Scientist: How does a nanobody grip a site where nonpolar patches and exposed backbone lie among acidic side chains? That is the problem posed by a putative pyridoxamine 5'-phosphate oxidase domain-containing protein from Geobacteraceae.

The target is: MKLAELFPEGGRGIIATADAKGVVNQAVFAVPHVINEETLAWGFSEGRSLLNLRENPQASYLYLAPTRGYSGWRLTLTAKKEEREGEVLVSIREGARDAAGPQAGAALAAVVYFKVDEVRPLM

The starting nanobody is: EVQLVESGGGLVQPGRSLTLSCAASGSNIKYFAVGWYRQAPGKQRELVAAIFVSIKNYADSVKGRFTISRDNAKNSIYLQMNSLRPEDTALYYCARYTLGIYASYYWGQGTQVTVSS

Colleague: All structures and binding effects here are computed rather than measured, so they may be mistaken. Numbering is sequential along each chain, not an antibody scheme, and residues belong to the binder unless marked as the target's.

Scientist: Take Tyr31 to His with Tyr105 to Lys. Tyr31 in CDR1 rests against target Val90 and Glu94, and Tyr105 in CDR3 against target Glu9. Where does that variant stand?

Colleague: Behind the starting design in predicted binding. No reliable pose emerges, so lost aromatic packing is only a possible explanation.

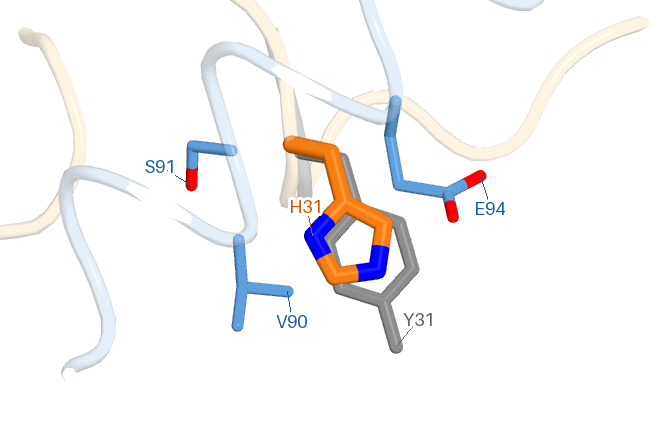
Tyr31 to His, with the old side chain gray, the new one orange, and target Val90, Ser91 and Glu94 blue. Here and below, any dashes link polar atoms that lie close in one sampled model; the text counts only contacts that most of the models share.

Scientist: Tyr58 in CDR2 grazes target Met1. Before I order Tyr58 to Phe, does it hurt binding?

Colleague: No, it's predicted to be essentially neutral, and isn't kept. Phe58 only brushes target Lys2 and Glu5, suggesting that the hydroxyl contributes little.

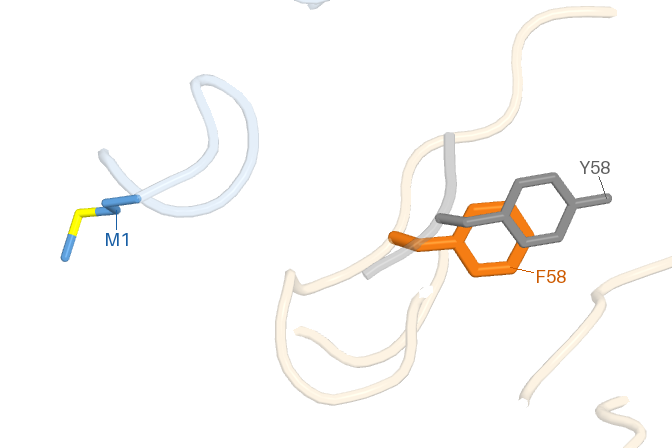
Tyr58 to Phe, shown with target Met1.

Scientist: Assume Tyr58 to Val at that same edge, plus Arg96 to Tyr in CDR3, where the arginine forms a salt bridge with target Asp98. Is binding predicted to drop?

Colleague: Yes, it is. Neither new residue keeps a steady contact, and the binder shifts. Losing the charge pair is a plausible cause, though the replacements aren't separated.

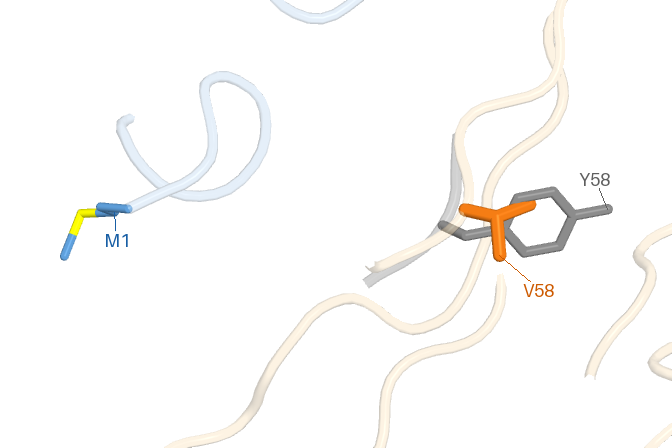
Tyr58 to Val, shown with target Met1.

Scientist: Phe32 in CDR1 lies against target Glu94, Gly95 and Asp98, and Tyr102 in CDR3 covers target Ala96, Ala99, Ala100 and Ala104. Where does Phe32 to Arg with Tyr102 to Phe stand?

Colleague: Behind the start, by prediction. Arg32 pairs with target Asp98, but the pose moves and Phe102 meets target Arg12 instead. The new salt bridge may not repay uncovering the alanines.

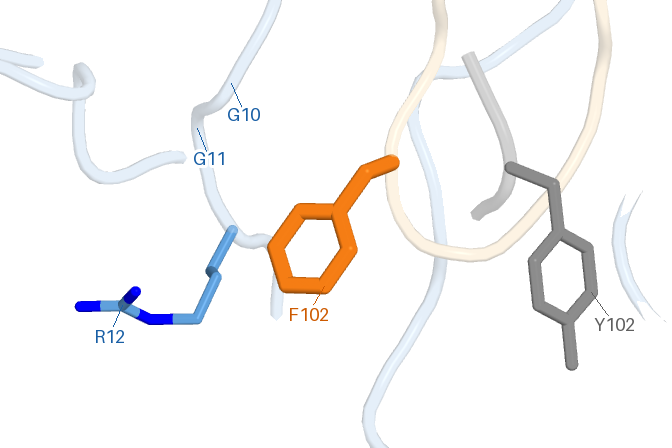
Tyr102 to Phe with target Gly10, Gly11 and Arg12, the old binder overlaid on the new pose.

Scientist: In CDR3, Thr98 touches target Gly95, while Ile101 skims target Val28, Phe29 and Ala30. Does Thr98 to Ser with Ile101 to Gly hurt?

Colleague: Yes, predicted binding suffers badly, with no dependable pose. Trimming two branched side chains may leave the loop too flexible.

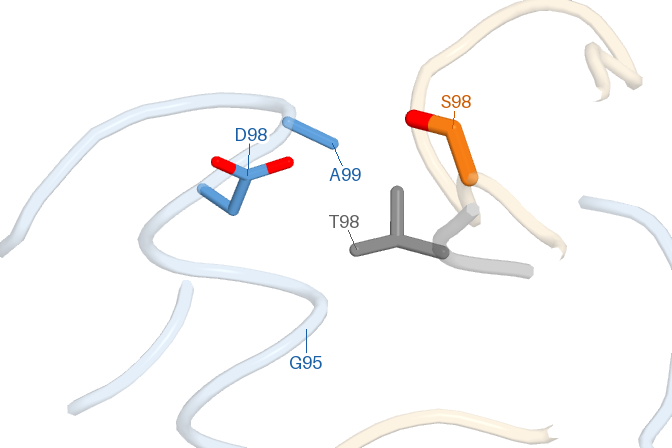
Thr98 to Ser, shown with target Gly95, Asp98 and Ala99.

Scientist: Suppose Tyr102 to Arg, over the target's alanine patch, and Tyr105 to Phe, against target Glu9. Is binding expected to fall?

Colleague: Yes, it's expected to fall. Phe105 still meets target Glu9, but Arg102 finds no lasting partner. A charged group probably suits those methyl groups less than a ring does.

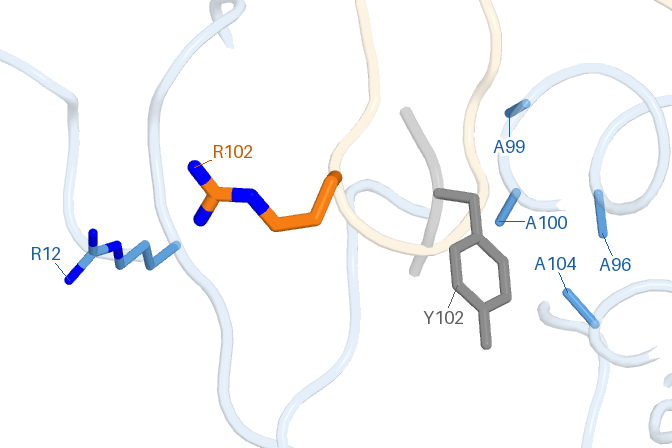
Tyr102 to Arg, shown with target Arg12, Ala96, Ala99, Ala100 and Ala104.

Scientist: Phe52 in CDR2 nestles among target His33, Val88, Ser91 and Ile92, and Thr98 sits against target Gly95. How does Phe52 to His with Thr98 to Phe compare?

Colleague: Far behind in modelled binding, so the start remains the best design so far. No pose is trustworthy. Added polarity at 52 or crowding at 98 could be responsible.

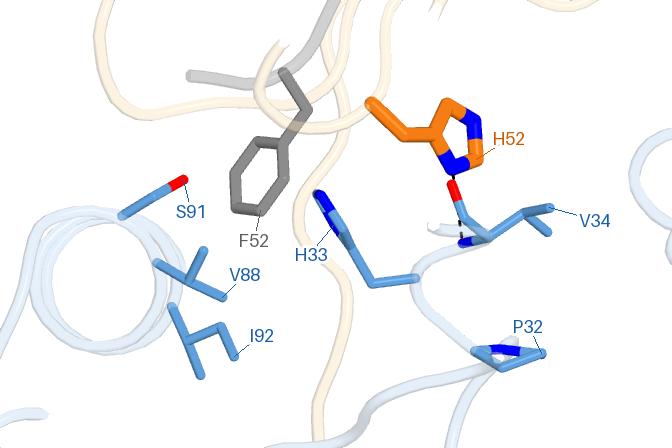
Phe52 to His, shown with target His33, Val88, Ser91 and Ile92.

Scientist: Ile101 only skims target Val28 through Ala30, and Ser104 hardly reaches target Asp98 and Ala99. Would Ile101 to Lys with Ser104 to Leu cost binding?

Colleague: No, it's predicted to help, and both carry forward. Lys101 lies against target Phe29, and Leu104 against target Asp98 and Ala99. Longer side chains seem to turn glancing contacts into packing, though neither earns the credit alone.

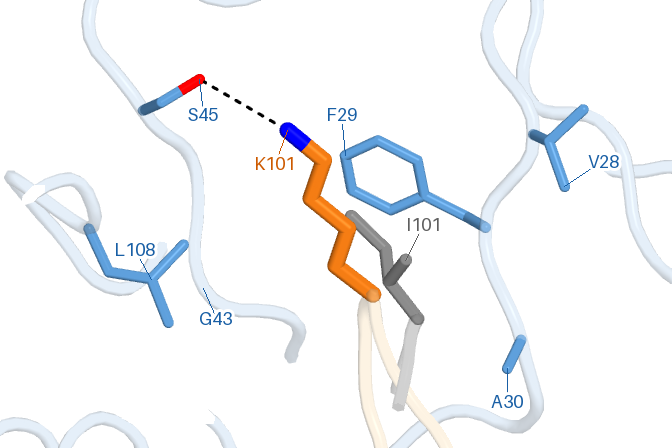
Ile101 to Lys, shown with target Val28, Phe29 and Ala30.

Scientist: Assume Tyr97 to Glu and Leu99 to Arg in CDR3. Tyr97 has no stable contact, while Leu99 lines target Val31, Pro32 and His33, its backbone hydrogen-bonding to that histidine. Does predicted binding drop?

Colleague: No, it's predicted to rise, and both are kept. Arg99 covers the same residues and hydrogen-bonds to the backbone of target Pro32. Its hydrocarbon stem may stand in for leucine while adding a polar tip. Glu97 makes no steady contact but could contribute indirectly.

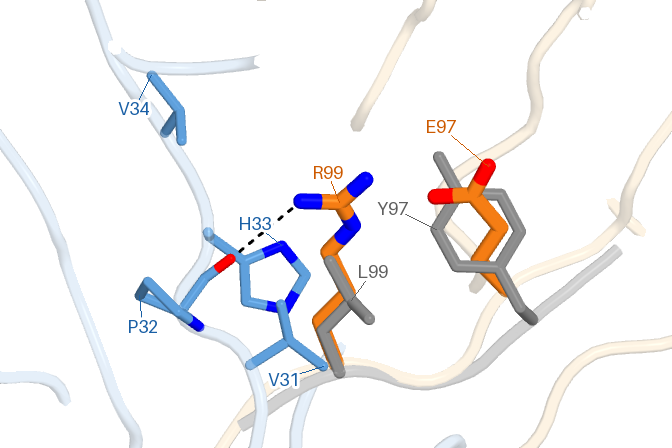
Leu99 to Arg and Tyr97 to Glu, shown with target Val31 through Val34.

Scientist: Tyr31 leans on target Val90 and Glu94, and Gly100 makes backbone hydrogen bonds with target Ala30 and Val31. Where does Tyr31 to Thr with Gly100 to Arg land?

Colleague: Far behind the best design so far, as computed, and without a credible pose. Close backbone pairing may leave no room for arginine, although losing the ring could also matter.

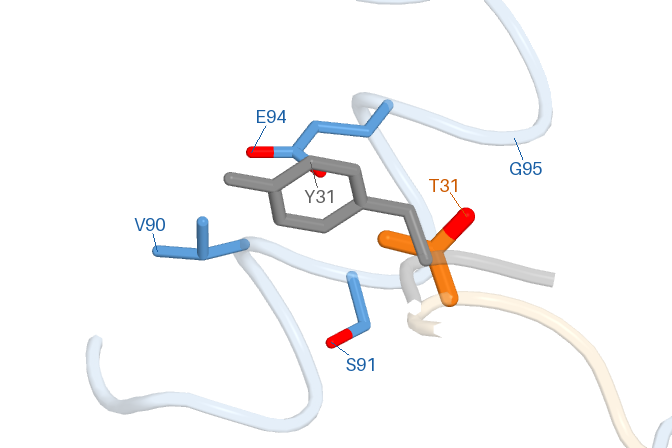
Tyr31 to Thr, shown with target Val90, Ser91, Glu94 and Gly95.

Scientist: In CDR2, Phe52 now touches target His33, Val88 and Ser91, and Ile55 touches target Ile35. Before I order Phe52 to Tyr with Ile55 to Trp, is there a penalty?

Colleague: Yes, predicted binding suffers. Trp55 reaches target Ile35, Val88 and Tyr113, but the binder's Tyr52 and Val53 both lose target Val88. The extra bulk may displace existing packing.

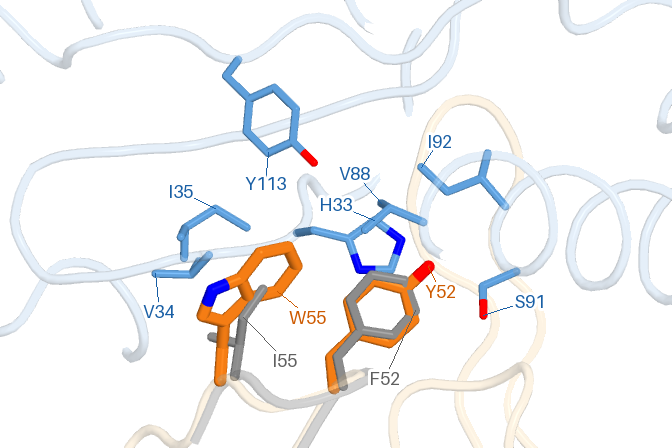
Phe52 to Tyr and Ile55 to Trp, shown with target His33, Ile35, Val88 and Tyr113.

Scientist: Ala59 in CDR2 grazes target Met1 and Glu5, and Arg96 pairs with target Asp98. Given Ala59 to Leu and Arg96 to Leu, should binding drop?

Colleague: Yes, it's predicted to drop sharply. Leu59 merely brushes target Glu5, and Leu96 has no steady partner. The missing salt bridge is again the likelier cause.

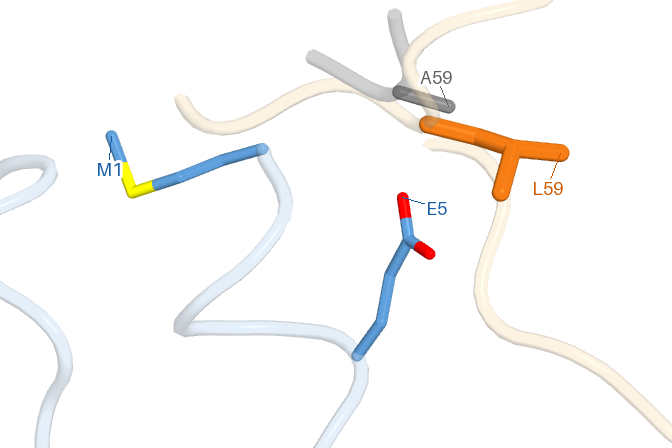
Ala59 to Leu, shown with target Met1 and Glu5.

Scientist: Thr98 now contacts target Gly95 and Ala99, and Arg99 runs along target Val31 through His33. Where does Thr98 to Ser with Arg99 to Pro stand?

Colleague: Far behind in predicted binding. The pose changes, Ser98 loses contact, and Pro99 meets target Ala99 instead. Proline restricts the backbone and donates no hydrogen bond, which may reshape the loop.

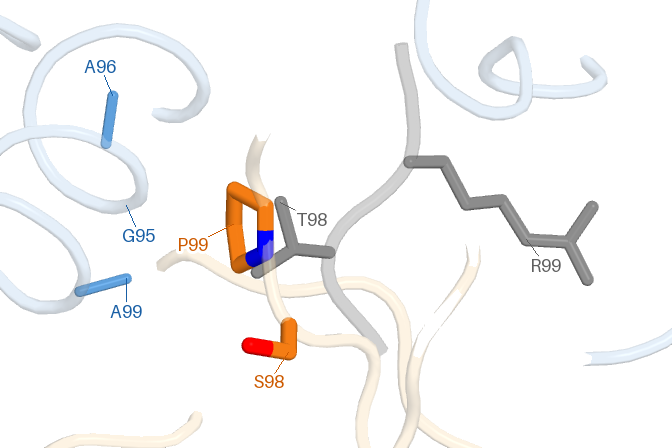
Arg99 to Pro and Thr98 to Ser with target Gly95, Ala96 and Ala99, the old binder overlaid on the new pose.

Scientist: Asn57 in CDR2 touches target Met1 and hydrogen-bonds to the backbone of target Val34. Does Asn57 to Leu hurt?

Colleague: No, it helps in the prediction and carries forward. Leu57 settles against target Val34. Nonpolar packing may be worth more here than a hydrogen bond for which water competes.

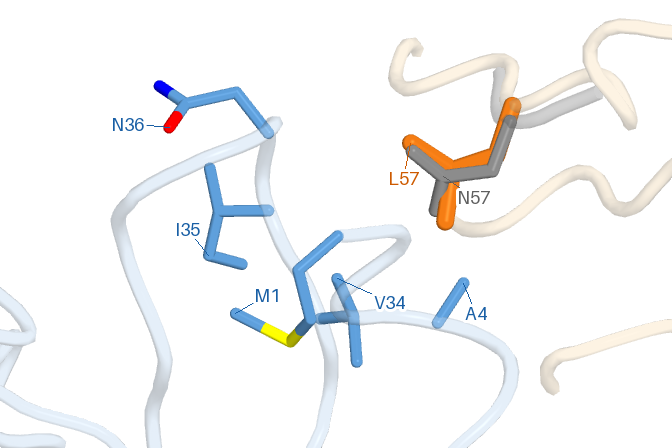
Asn57 to Leu, shown with target Met1, Val34 and Ile35.

Scientist: Suppose Thr98 to Ile, against target Gly95 and Ala99, with Arg99 to Tyr, along target Val31 through His33. Is binding predicted to weaken?

Colleague: Yes, it is. The binder shifts, Ile98 has no stable contact, and Tyr99 moves to target Gly95, Ala96 and Ala99. Gly100 loses both backbone hydrogen bonds, suggesting that the loop slips out of alignment.

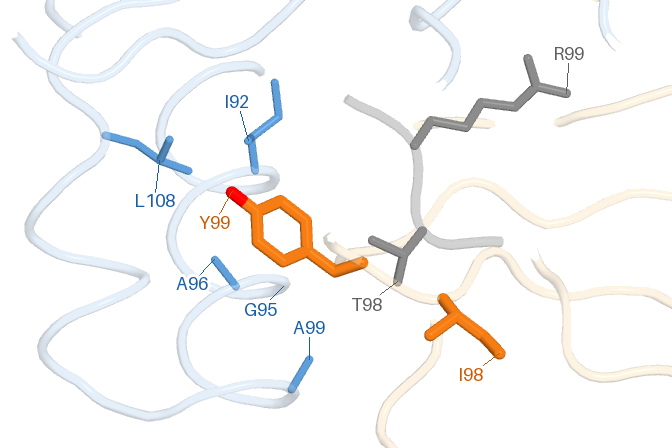
Arg99 to Tyr and Thr98 to Ile with target Gly95, Ala96 and Ala99, the old binder overlaid on the new pose.

Scientist: Lys101 lies on target Phe29 and pairs its backbone with target Ala30, while Thr98 meets target Gly95 and Ala99. How does Thr98 to Ser with Lys101 to Ser compare?

Colleague: It's predicted to trail the best design so far. Ser98 loses contact, and Ser101 only grazes target Ala30 and Gly95. Gly100 and Tyr102 also lose some contacts, so the short side chains may unsettle their neighbours.

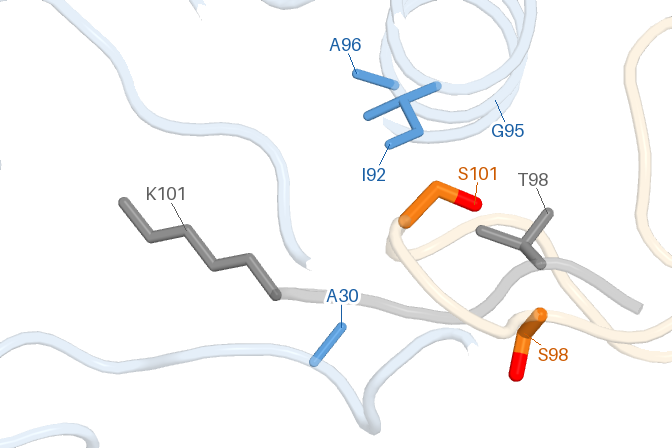
Lys101 to Ser and Thr98 to Ser with target Ala30 and Gly95, the old binder overlaid on the new pose.

Scientist: Arg99 holds target Val31 through His33, and Leu104 rests on target Ala99. Would Arg99 to Pro with Leu104 to Gly do harm?

Colleague: Yes, modelled binding suffers greatly. In an altered pose, Pro99 touches target Gly95, Gly104 scarcely reaches target Glu9, and Gly100 loses its backbone pairing. Both replacements change backbone freedom, so either could distort CDR3.

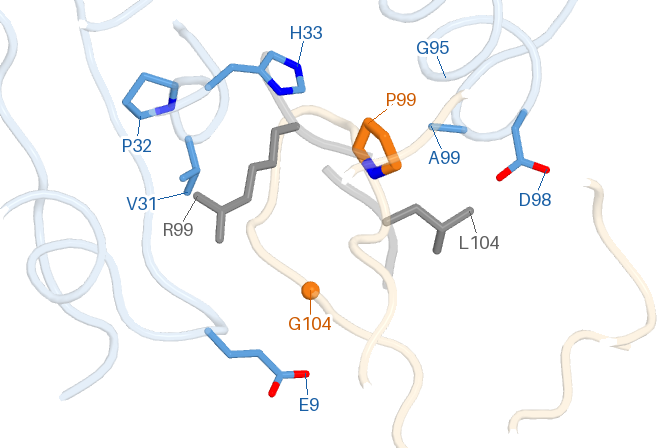
Arg99 to Pro and Leu104 to Gly, shown with target Glu9, His33, Gly95 and Ala99.

Scientist: Assume Ile55 to Tyr, against target Ile35, and Arg96 to Lys, at the salt bridge with target Asp98. Does expected binding fall?

Colleague: Yes, it's predicted to fall. Yet Tyr55 and Lys96 keep those same interactions, so the contacts don't explain the loss.

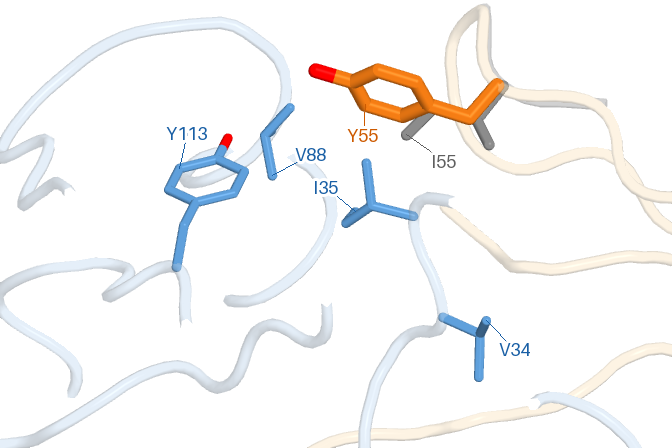
Ile55 to Tyr, shown with target Val34, Ile35, Val88 and Tyr113.

Scientist: Where does Lys101 to Ser stand on its own, given the lysine's contacts with target Phe29 and Ala30?

Colleague: Far behind in predicted binding. Ser101 just brushes target Ala30, Gly100 loses its bond to target Val31, and Thr98 leaves target Gly95. Lysine's long stem probably braces the loop against target Phe29. The loss is milder in the round that also has Thr98 to Ser, so that replacement isn't necessarily harmful itself.

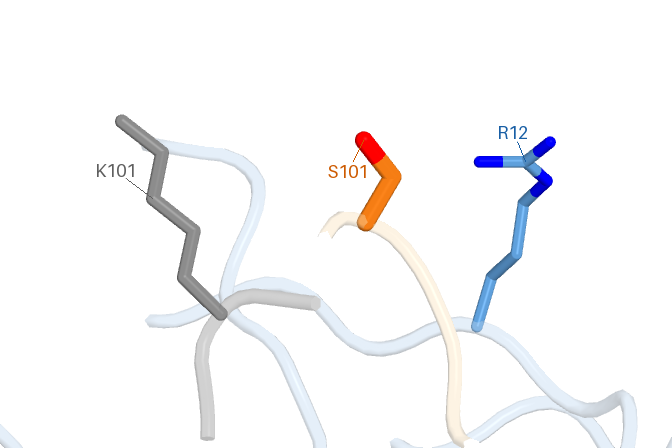
Lys101 to Ser with target Arg12, the old binder overlaid on the new pose.

Scientist: Which design is best overall?

Colleague: The one combining Asn57 to Leu, Tyr97 to Glu, Leu99 to Arg, Ile101 to Lys and Ser104 to Leu. It's predicted to bind far better than the start, with a confidently modelled interface.

Its sequence is: EVQLVESGGGLVQPGRSLTLSCAASGSNIKYFAVGWYRQAPGKQRELVAAIFVSIKLYADSVKGRFTISRDNAKNSIYLQMNSLRPEDTALYYCARETRGKYALYYWGQGTQVTVSS

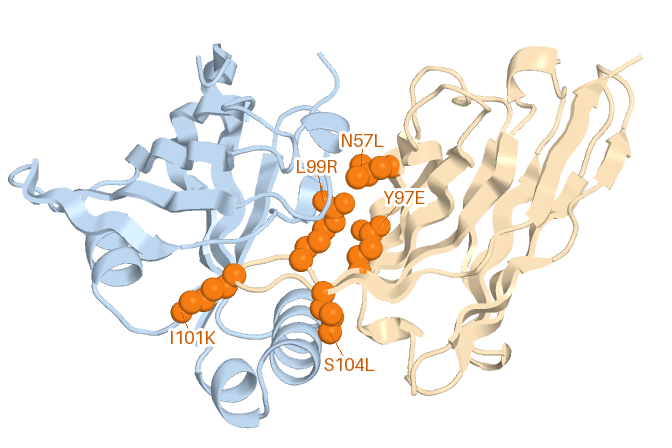
The whole final complex, target pale blue and binder pale orange, with side chains that differ from the start as orange spheres.

Scientist: So what does this target want from a binder?

Colleague: The predictions favor a CDR3 whose backbone pairs with target Ala30 and Val31, with Gly100 between the long side chains of Arg99 and Lys101. Along the target's helical face, they favor Arg96 opposite target Asp98, compact Thr98 against target Gly95, and Tyr102 and Leu104 over the alanines. The rings of Tyr31, Phe32 and Phe52 extend that packing, while aliphatic Ile55 and Leu57 cover target Ile35 and Val34.

The evidence is cleanest for Leu57 and Lys101, where single replacements isolate the effect, while the other preferences are inferred from pairs. The predictions argue against proline at 99, a tiny side chain at 101, an uncharged residue at 96, charge over the alanine patch, and enlarging 52 and 55 together. They favor adding close packing while preserving the loop's backbone hydrogen bonds.